Biochemist: The target is a PqqD family protein from Candidatus Thiomargarita nelsonii: MKTNKPSRKSDILLQEIGNEVFLYDPSKGNLHVLNPTAILVWNQCDGEHTLTEIEENLRENFQVADEIELHSDVIEIVQNFTELGVLSNNEVING

The starting nanobody, numbered sequentially along its chain, is: QVQLVESGGGLVRTGGSLRLSCAASGSTSSINAMKWYRQAPGLQREWIATINSRGEVSYASSVEGRFTGSRENEETVYLYLNNLEPEDTAVYYCEVEPFGRLPNYWGQGTQVTVSS

Modelled complex:
Amino acid sequence: MKTNKPSRKSDILLQEIGNEVFLYDPSKGNLHVLNPTAILVWNQCDGEHTLTEIEENLRENFQVADEIELHSDVIEIVQNFTELGVLSNNEVING
Amino acid sequence: QVQLVESGGGLVRTGGSLRLSCAASGSTSSINAMKWYRQAPGLQREWIATINSRGEVSYASSVEGRFTGSRENEETVYLYLNNLEPEDTAVYYCEVEPFGRLPNYWGQGTQVTVSS
């Protein structure tokens, strides 16, 4: 059975520089800016939350309107982290 | 990419009113919040209102009771400026915060000038 509990790599750092928040990947030397919603998703990528649980936390923390379908947004955020190489070895993300 | 179209600025006399609008388009991500800021010459940019996805509005104390924000839909908001004073003269900016998009997007601003 596949699990969709994304987990961040242990050496990726979250850094605050000025008024912005960045992911720092010391293996590549890259900085990636995160907006407030991406920060919440990143913090939930601890290997303990499913994509559905991450979506629920977004809705609560950001007071999201019921008619907004967040499922594809959460998948896209996690896929972006996967493409950046900042998540641990996960299988392909399924919705 | 998100595109922002800001409008509604202009010249108005003290005590007058304007309606500003901000429309966002072109993004595949949902939009979490749309925010209004202003910047007068020589001053730091000042937050004035946040309109969340539910249409709920929070205001800076400097404008509460005079300005009213509203959300027409996910991508369009208005800011009604009432009882304008010369100190409200500024460029008014819209900021869009999409879900998970990096970074947030800003418009070019719309000038509001309040004459005595």
């Amino acid at each position: 059975m596949k699990t969709n509990k994304p987990s961040r790599k242990s050496d990726i750092l979250l850094q605050e520089i000025g008024n912005e928040v960045f992911l720092y990947d010391p293996s590549k030397g890259n900085l990636h800016v995160l907006n407030p919603t991406a920060i919440l998703v990143w913090n939930q990528c601890d290997g303990e939350h499913t994509l559905t649980e991450i979506e629920e936390n977004l809705r609560e923390n950001f007071q999201v309107a019921d008619e907004i379908e967040l499922h594809s947004d959460v998948i896209e955020i996690v896929q972006n982290f996967t493409e950046l190489g900042v998540l641990s070895n996960n299988e392909v993300i399924n919705g | 990419q998100v595109q922002l179209v800001e409008s509604g600025g202009g010249l108005v006399r003290t005590g007058g009113s304007l309606r500003l609008s901000c429309a966002a388009s072109g993004s595949t991500s949902s939009i979490n919040a749309m925010k209004w800021y202003r910047q007068a010459p020589g001053l730091q940019r000042e937050w004035i209102a946040t309109i969340n996805s539910r249409g709920e509005v929070s205001y800076a104390s400097s404008v509460e009771g005079r300005f009213t924000g509203s959300r027409e839909n996910e991508e369009t908001v208005y800011l009604y400026l009432n009882n304008l004073e010369p100190e409200d003269t500024a460029v008014y900016y819209c900021e869009v915060e999409p879900f998970g998009r990096l970074p947030n997007y800003w418009g070019q601003g719309t000038q509001v000038t309040v004459s005595s």

Structural biologist: All the structures and binding outcomes here are computer predictions, not measurements.

Biochemist: What happens with Thr28Val in CDR1 and Asn104His in CDR3?

Structural biologist: Predicted affinity is far lower. Originally, the binder's Thr28 grazes the target's Glu76, and its Asn104 brushes the target's Asn35 and Pro36. The mutant cannot be placed reliably on the target, so there are no new contacts to compare, and neither mutation can be singled out.

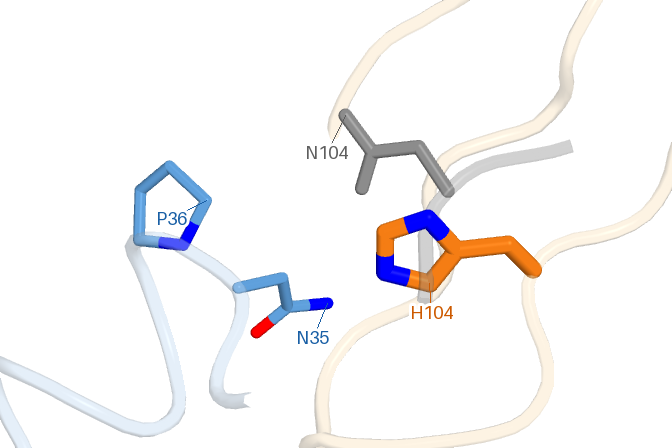
Asn104His beside the target's Asn35 and Pro36, with the old side chain gray, the new one orange and target residues blue. Dashes in these pictures mark polar contacts in a single prediction; the text counts only contacts that most of the models share.

Biochemist: And Glu56Gln in CDR2 with Asn104Thr?

Structural biologist: That mutant comes out far behind in the prediction, again without a trustworthy bound structure. The binder's Glu56 only skims the target's Gln63. Both pairs replace the binder's Asn104, which hints that it matters more than its light contacts suggest. The starting sequence remains the working design.

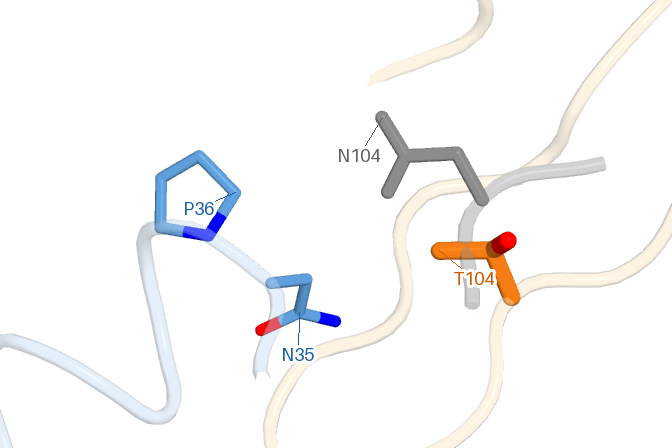
Asn104Thr near the target's Asn35 and Pro36.

Biochemist: What about Gly100Gln in CDR3?

Structural biologist: The predicted effect is negative. Glycine's backbone hydrogen-bonds to the target's Thr37, whereas glutamine bonds to the target's Asn35 and Glu76. Meanwhile, the binder's Arg101 loses its backbone bond to that same Asn35. Accommodating the long side chain may shift the loop at a cost the new bonds don't repay.

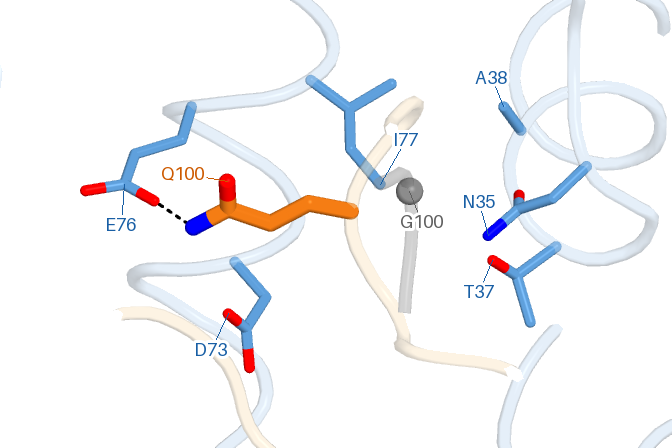
Gly100Gln among the target's Asn35, Thr37, Asp73 and Glu76.

Biochemist: How does Ser58Glu in CDR2 fare with Pro103Asn in CDR3?

Structural biologist: Predicted affinity is much higher, and this becomes the working design. Position 58 has no lasting target contact with either residue. Asn103 rests against the target's Val33, which proline only grazed. The binder's Leu102 also reaches the target's Asn80, and its Arg54 bonds to the backbone of the target's Val64. Removing proline's rigid ring may let CDR3 settle better, though the credit belongs to the pair.

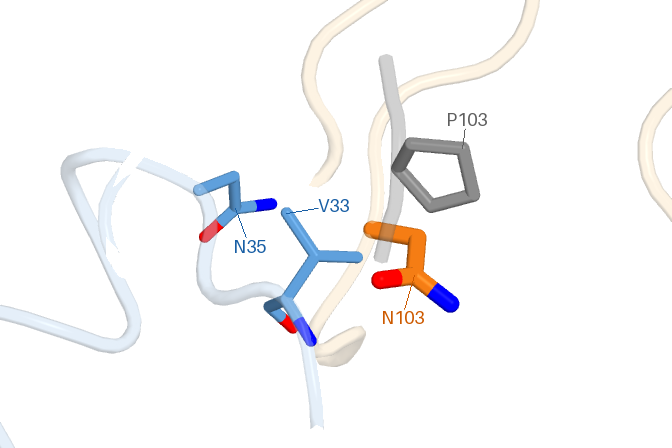
Pro103Asn beside the target's Val33 and Asn35.

Biochemist: What do Ser30Arg and Met34Phe do in CDR1?

Structural biologist: Predicted affinity is about the same. Arginine keeps serine's backbone hydrogen bond to the target's Asp73, but trades the side-chain bond for contact with the target's Ile68, Leu70 and Asp73. Neither residue at the binder's position 34 steadily engages the target. The pair isn't kept.

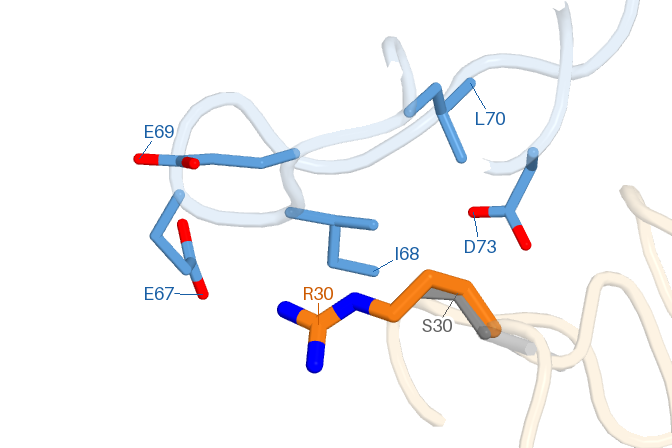
Ser30Arg with the target's Ile68, Leu70 and Asp73.

Biochemist: What if the binder takes Asn103Asp?

Structural biologist: The predicted effect is neutral, so asparagine stays. Aspartate is nearly the same shape and lies against the target's Val33 just as asparagine does. This spot apparently tolerates a negative charge.

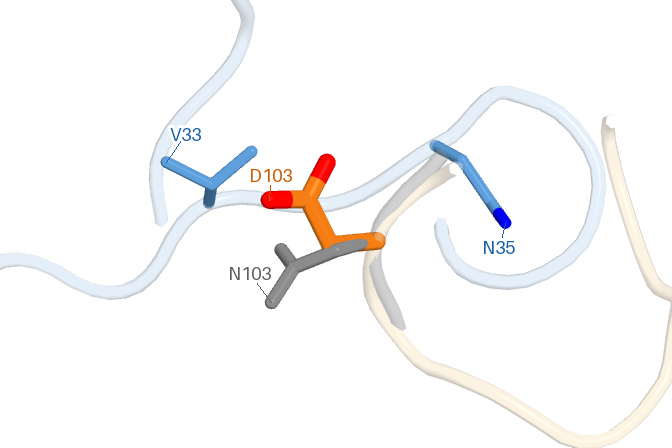
Asn103Asp next to the target's Val33 and Asn35.

Biochemist: And Gly100Asn together with Asn103Ser?

Structural biologist: They come out level in the prediction and aren't adopted. In the working design, Gly100 only brushes the target's helix from Asp73 to Asn80. Asparagine settles against Asp73 and Glu76 there and hydrogen-bonds to the latter, while the smaller Ser103 nearly loses touch with the target's Val33. A gain may offset a loss, or both changes may be harmless.

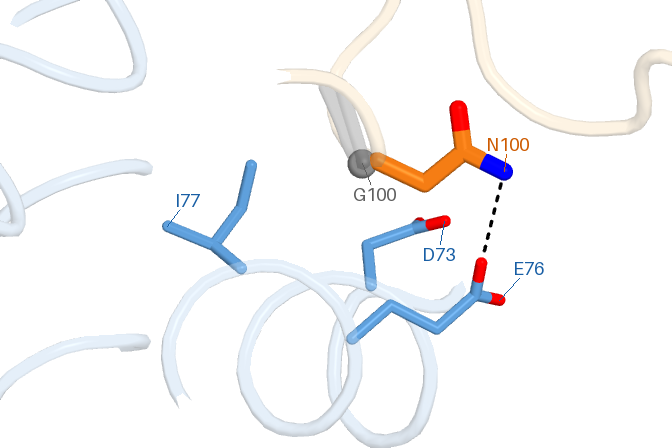
Gly100Asn facing the target's Asp73, Glu76 and Ile77.

Biochemist: How about Asn103Arg?

Structural biologist: It comes out ahead in the prediction and joins Glu58 in the working design. Where asparagine leaned on the target's Val33, arginine makes a backbone hydrogen bond to the target's Asn35. No salt bridge appears, and aspartate was tolerated here, so better backbone placement seems a likelier explanation than charge.

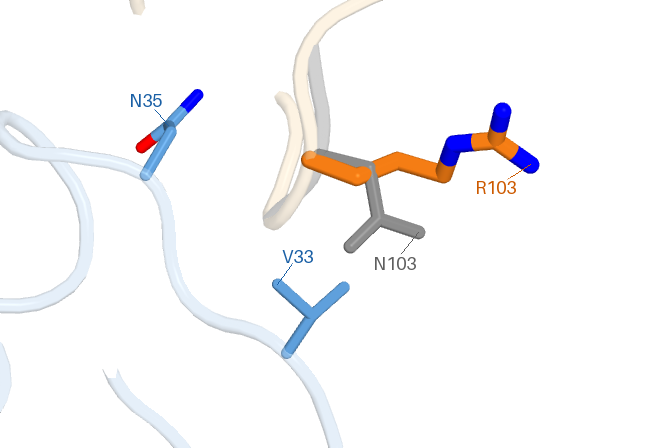
Asn103Arg alongside the target's Val33 and Asn35.

Biochemist: What comes of Asn32Leu in CDR1 with Arg54Trp in CDR2?

Structural biologist: The predicted effect is strongly negative. Leucine touches the target's Phe62, as asparagine does. Arg54, however, hydrogen-bonds to both the backbone and side chain of the target's Gln63, and tryptophan merely lies along that loop, from Gln63 to Ala65. Losing those bonds is a plausible cost, but the leucine could contribute too.

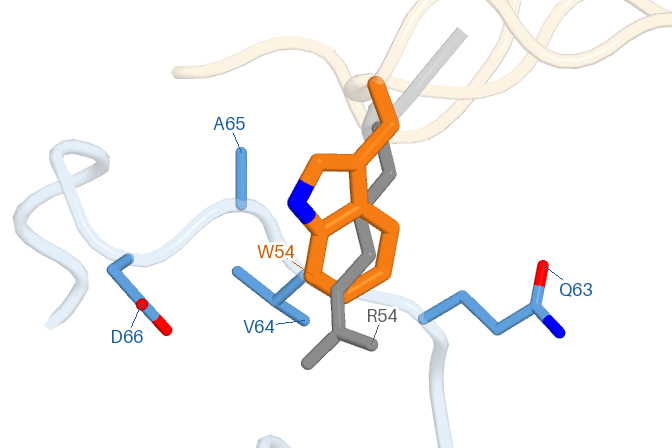
Arg54Trp against the target's Gln63, Val64 and Ala65.

Biochemist: And Asn32Asp by itself?

Structural biologist: Predicted affinity falls a long way. Aspartate all but loses asparagine's contact with the target's Phe62, and the binder's Pro98 loses its backbone bond to the target's Asn35. New hydrogen bonds elsewhere don't compensate. A negative charge is probably costly beside an aromatic ring, where it may be partly shielded from water.

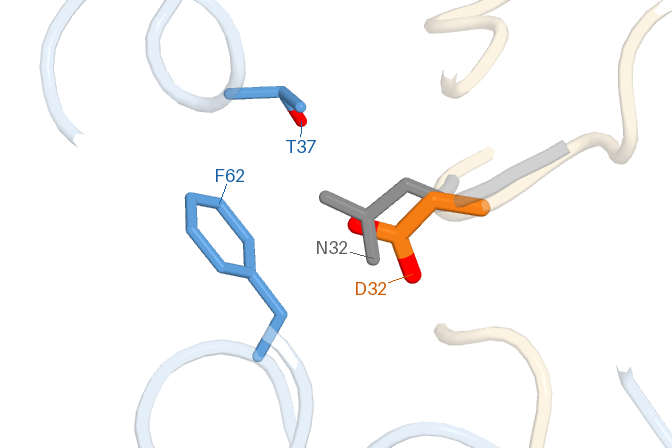
Asn32Asp near the target's Thr37 and Phe62.

Biochemist: What happens with Pro98Leu and Phe99Lys in CDR3?

Structural biologist: The mutant comes out far behind in the prediction, with no dependable binding arrangement. In the working design, Pro98 bonds through its backbone to the target's Asn35, and Phe99 nestles among the target's Thr37, Val64, Ile68, Leu70 and Asp73. Lysine's charge should suit that largely hydrophobic patch poorly, and losing proline may loosen the loop. Their effects can't be separated.

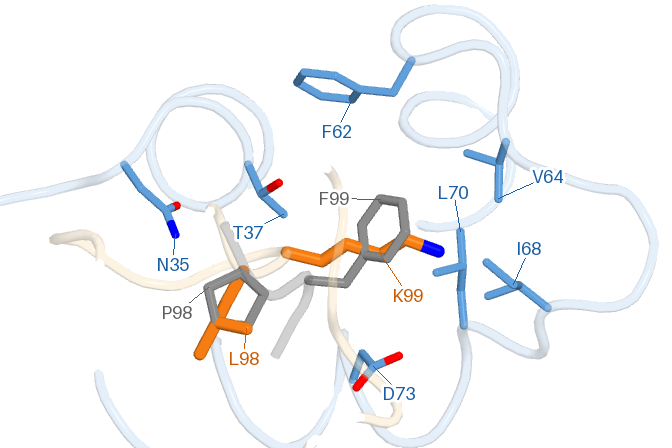
Pro98Leu and Phe99Lys overlaid on the earlier design's pose, with the target's Asn35, Thr37, Val64, Ile68 and Leu70.

Biochemist: What does Ser53Asn do in CDR2?

Structural biologist: Predicted affinity hardly changes, and serine stays. Asparagine preserves serine's hydrogen bond to the backbone of the target's Ala65, adds a bond to the backbone of its Phe62 and touches its Ile68. The contacts don't explain why these additions bring no benefit.

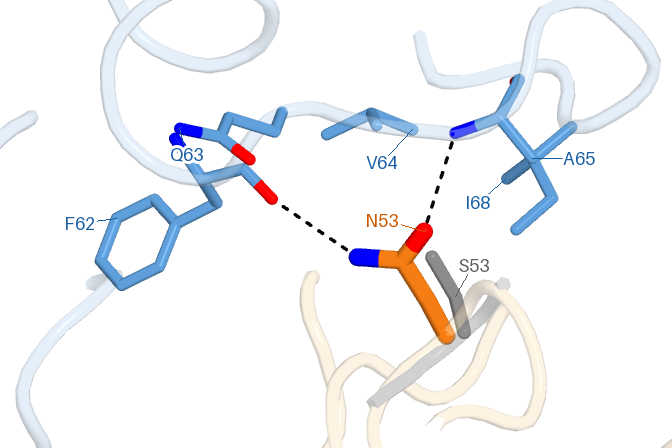
Ser53Asn with the target's Phe62, Ala65 and Ile68.

Biochemist: How does Glu97Tyr fare in CDR3?

Structural biologist: It comes out behind in the prediction. Glutamate lies against the target's Asn35 and Pro36 and hydrogen-bonds to its Thr37. Tyrosine keeps only the Pro36 contact. Aromatic rings often pair well with proline, but here that seems a poor substitute for glutamate's polar fit at the start of the helix.

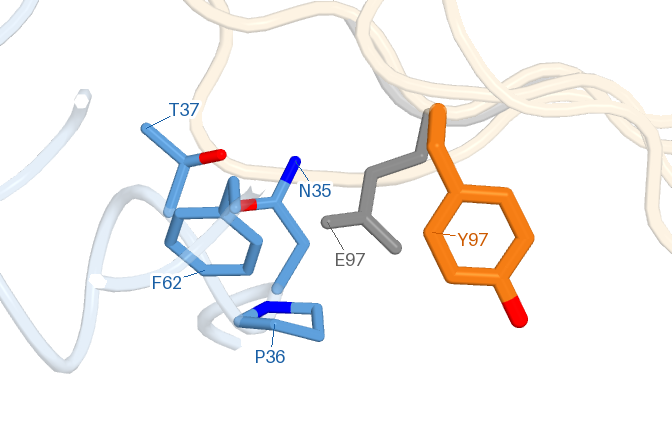
Glu97Tyr beside the target's Asn35, Pro36 and Thr37.

Biochemist: And Ser53Thr combined with Glu97Ile?

Structural biologist: Predicted affinity is much lower, and the mutant's position on the target is uncertain. Isoleucine's side chain cannot reproduce glutamate's hydrogen bond to the target's Thr37. Threonine retains a hydroxyl, but its branching might disturb serine's bond to the target's Ala65. Either could be responsible.

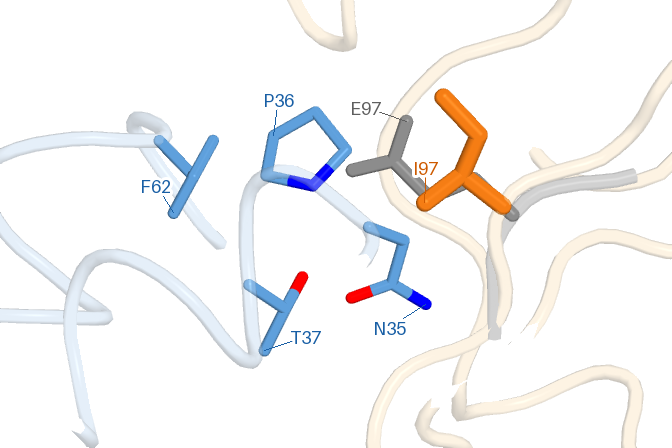
Glu97Ile near the target's Asn35, Pro36 and Thr37.

Biochemist: What about Ser53Tyr with Leu102Tyr?

Structural biologist: The predicted effect is negative. Tyr53 exchanges the bond to the target's Ala65 for contact with its Val64 and Ile68. The binder's Leu102 sits among the target's Leu34, Ile77, Asn80 and Phe81. Tyrosine there keeps the backbone bond to the target's Asn35, but loses Ile77 and Phe81 and reaches Leu84 instead. It may be too large to sit as deeply, though position 53 could share the blame.

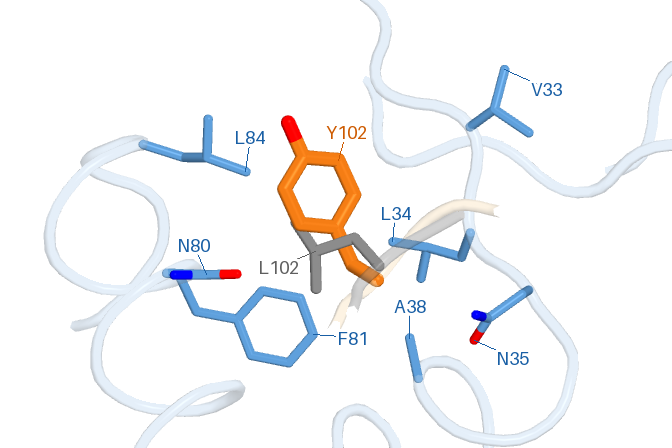
Leu102Tyr among the target's Leu34, Asn35, Asn80, Phe81 and Leu84.

Biochemist: What does Asn104Phe do alone?

Structural biologist: Predicted affinity drops sharply. In the working design, Asn104 hydrogen-bonds to the target's Asn35, while phenylalanine only rests against Asn35 and the neighboring Pro36. Together with the histidine and threonine mutants, this suggests that asparagine's particular size and amide group suit the site.

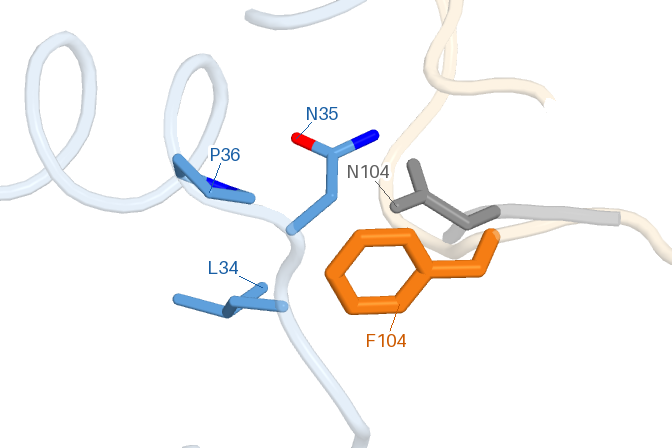
Asn104Phe next to the target's Leu34, Asn35 and Pro36.

Biochemist: And Ser30Arg without Met34Phe?

Structural biologist: It comes out even in the prediction and isn't kept. Serine's hydrogen bond to the target's Asp73 gives way to a backbone bond, with arginine again lying along the target's Ile68 and Leu70. Despite the nearby acid, no salt bridge forms. The two arrangements appear about equally useful.

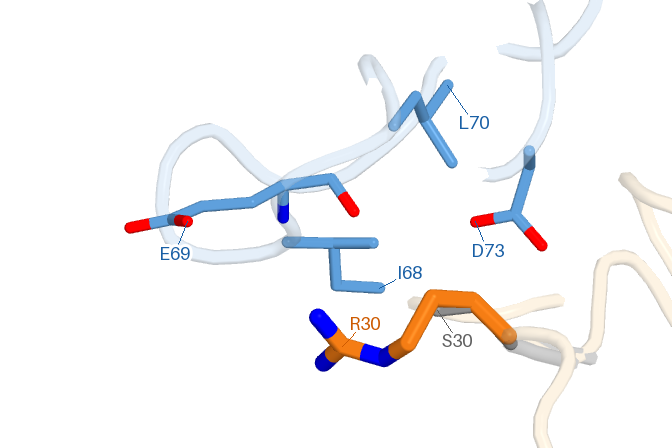
Ser30Arg along the target's Ile68, Leu70 and Asp73.

Biochemist: How do Ser29Arg in CDR1 and Glu97Phe fare?

Structural biologist: They come out behind in the prediction. Serine skims the target's Asp73 and Glu76, and arginine holds on to neither. Phe97, like tyrosine, retains the target's Pro36 but loses its Asn35 and the bond to Thr37. That resemblance makes position 97 the likelier cause.

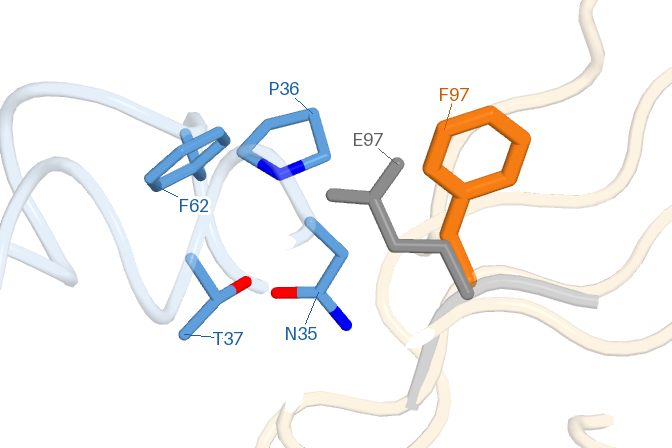
Glu97Phe by the target's Asn35, Pro36 and Thr37.

Biochemist: What about Ser29Leu?

Structural biologist: Predicted affinity is essentially unchanged, so serine stays. Leucine gives up the faint contacts with the target's Asp73 and Glu76 and finds no steady replacement, suggesting that this position contributes little.

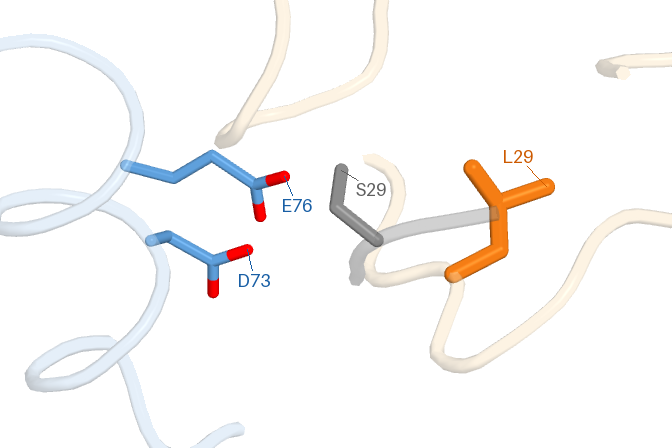
Ser29Leu near the target's Asp73 and Glu76.

Biochemist: Which design is best overall?

Structural biologist: The one carrying Ser58Glu and Pro103Arg relative to the start. Its predicted affinity is far higher than the original's, and its interface is modelled with confidence: QVQLVESGGGLVRTGGSLRLSCAASGSTSSINAMKWYRQAPGLQREWIATINSRGEVEYASSVEGRFTGSRENEETVYLYLNNLEPEDTAVYYCEVEPFGRLRNYWGQGTQVTVSS

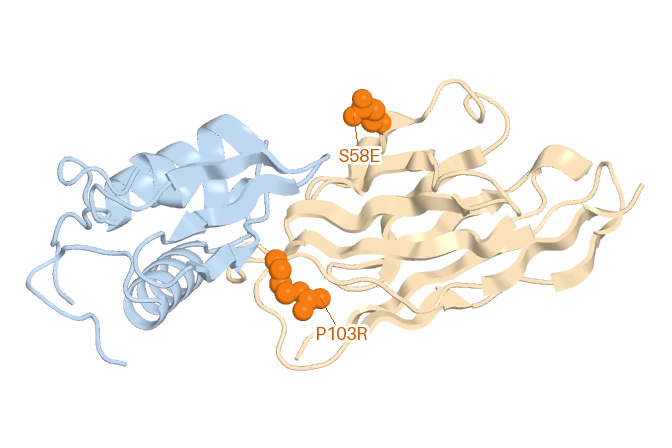
The final complex, with the target pale blue, the binder pale orange and side chains that differ from the start as orange spheres.

Biochemist: So what does this target want from a binder?

Structural biologist: The predictions favor a CDR3 that wraps the target's Asn35 in hydrogen bonds, from the backbones of binder residues 98 and 101 to 103 and from Asn104. Arginine does best of the residues tried at 103. The binder's Glu97 bonds to the target's Thr37, and its Arg101 forms a salt bridge with the target's Glu76. Hydrophobic contact comes from the binder's Phe99, against the target's Val64, Ile68 and Leu70, and its Leu102, against the target's Leu34, Ile77 and Phe81, although neither is changed alone.

Outside CDR3, they favor neutral Asn32 beside the target's Phe62, Arg54 bonding to the target's Gln63, and serine or asparagine at 53 to reach the backbone of the target's Ala65. Binder positions 29 and 30 appear more forgiving.

The predictions argue against a negative charge at binder position 32, glutamine at 100, and trading the polar side chains at 97 or 104 for aromatic rings. Paired mutations also suggest avoiding proline at 103, lysine at 99, and bulky rings at 53, 54 or 102.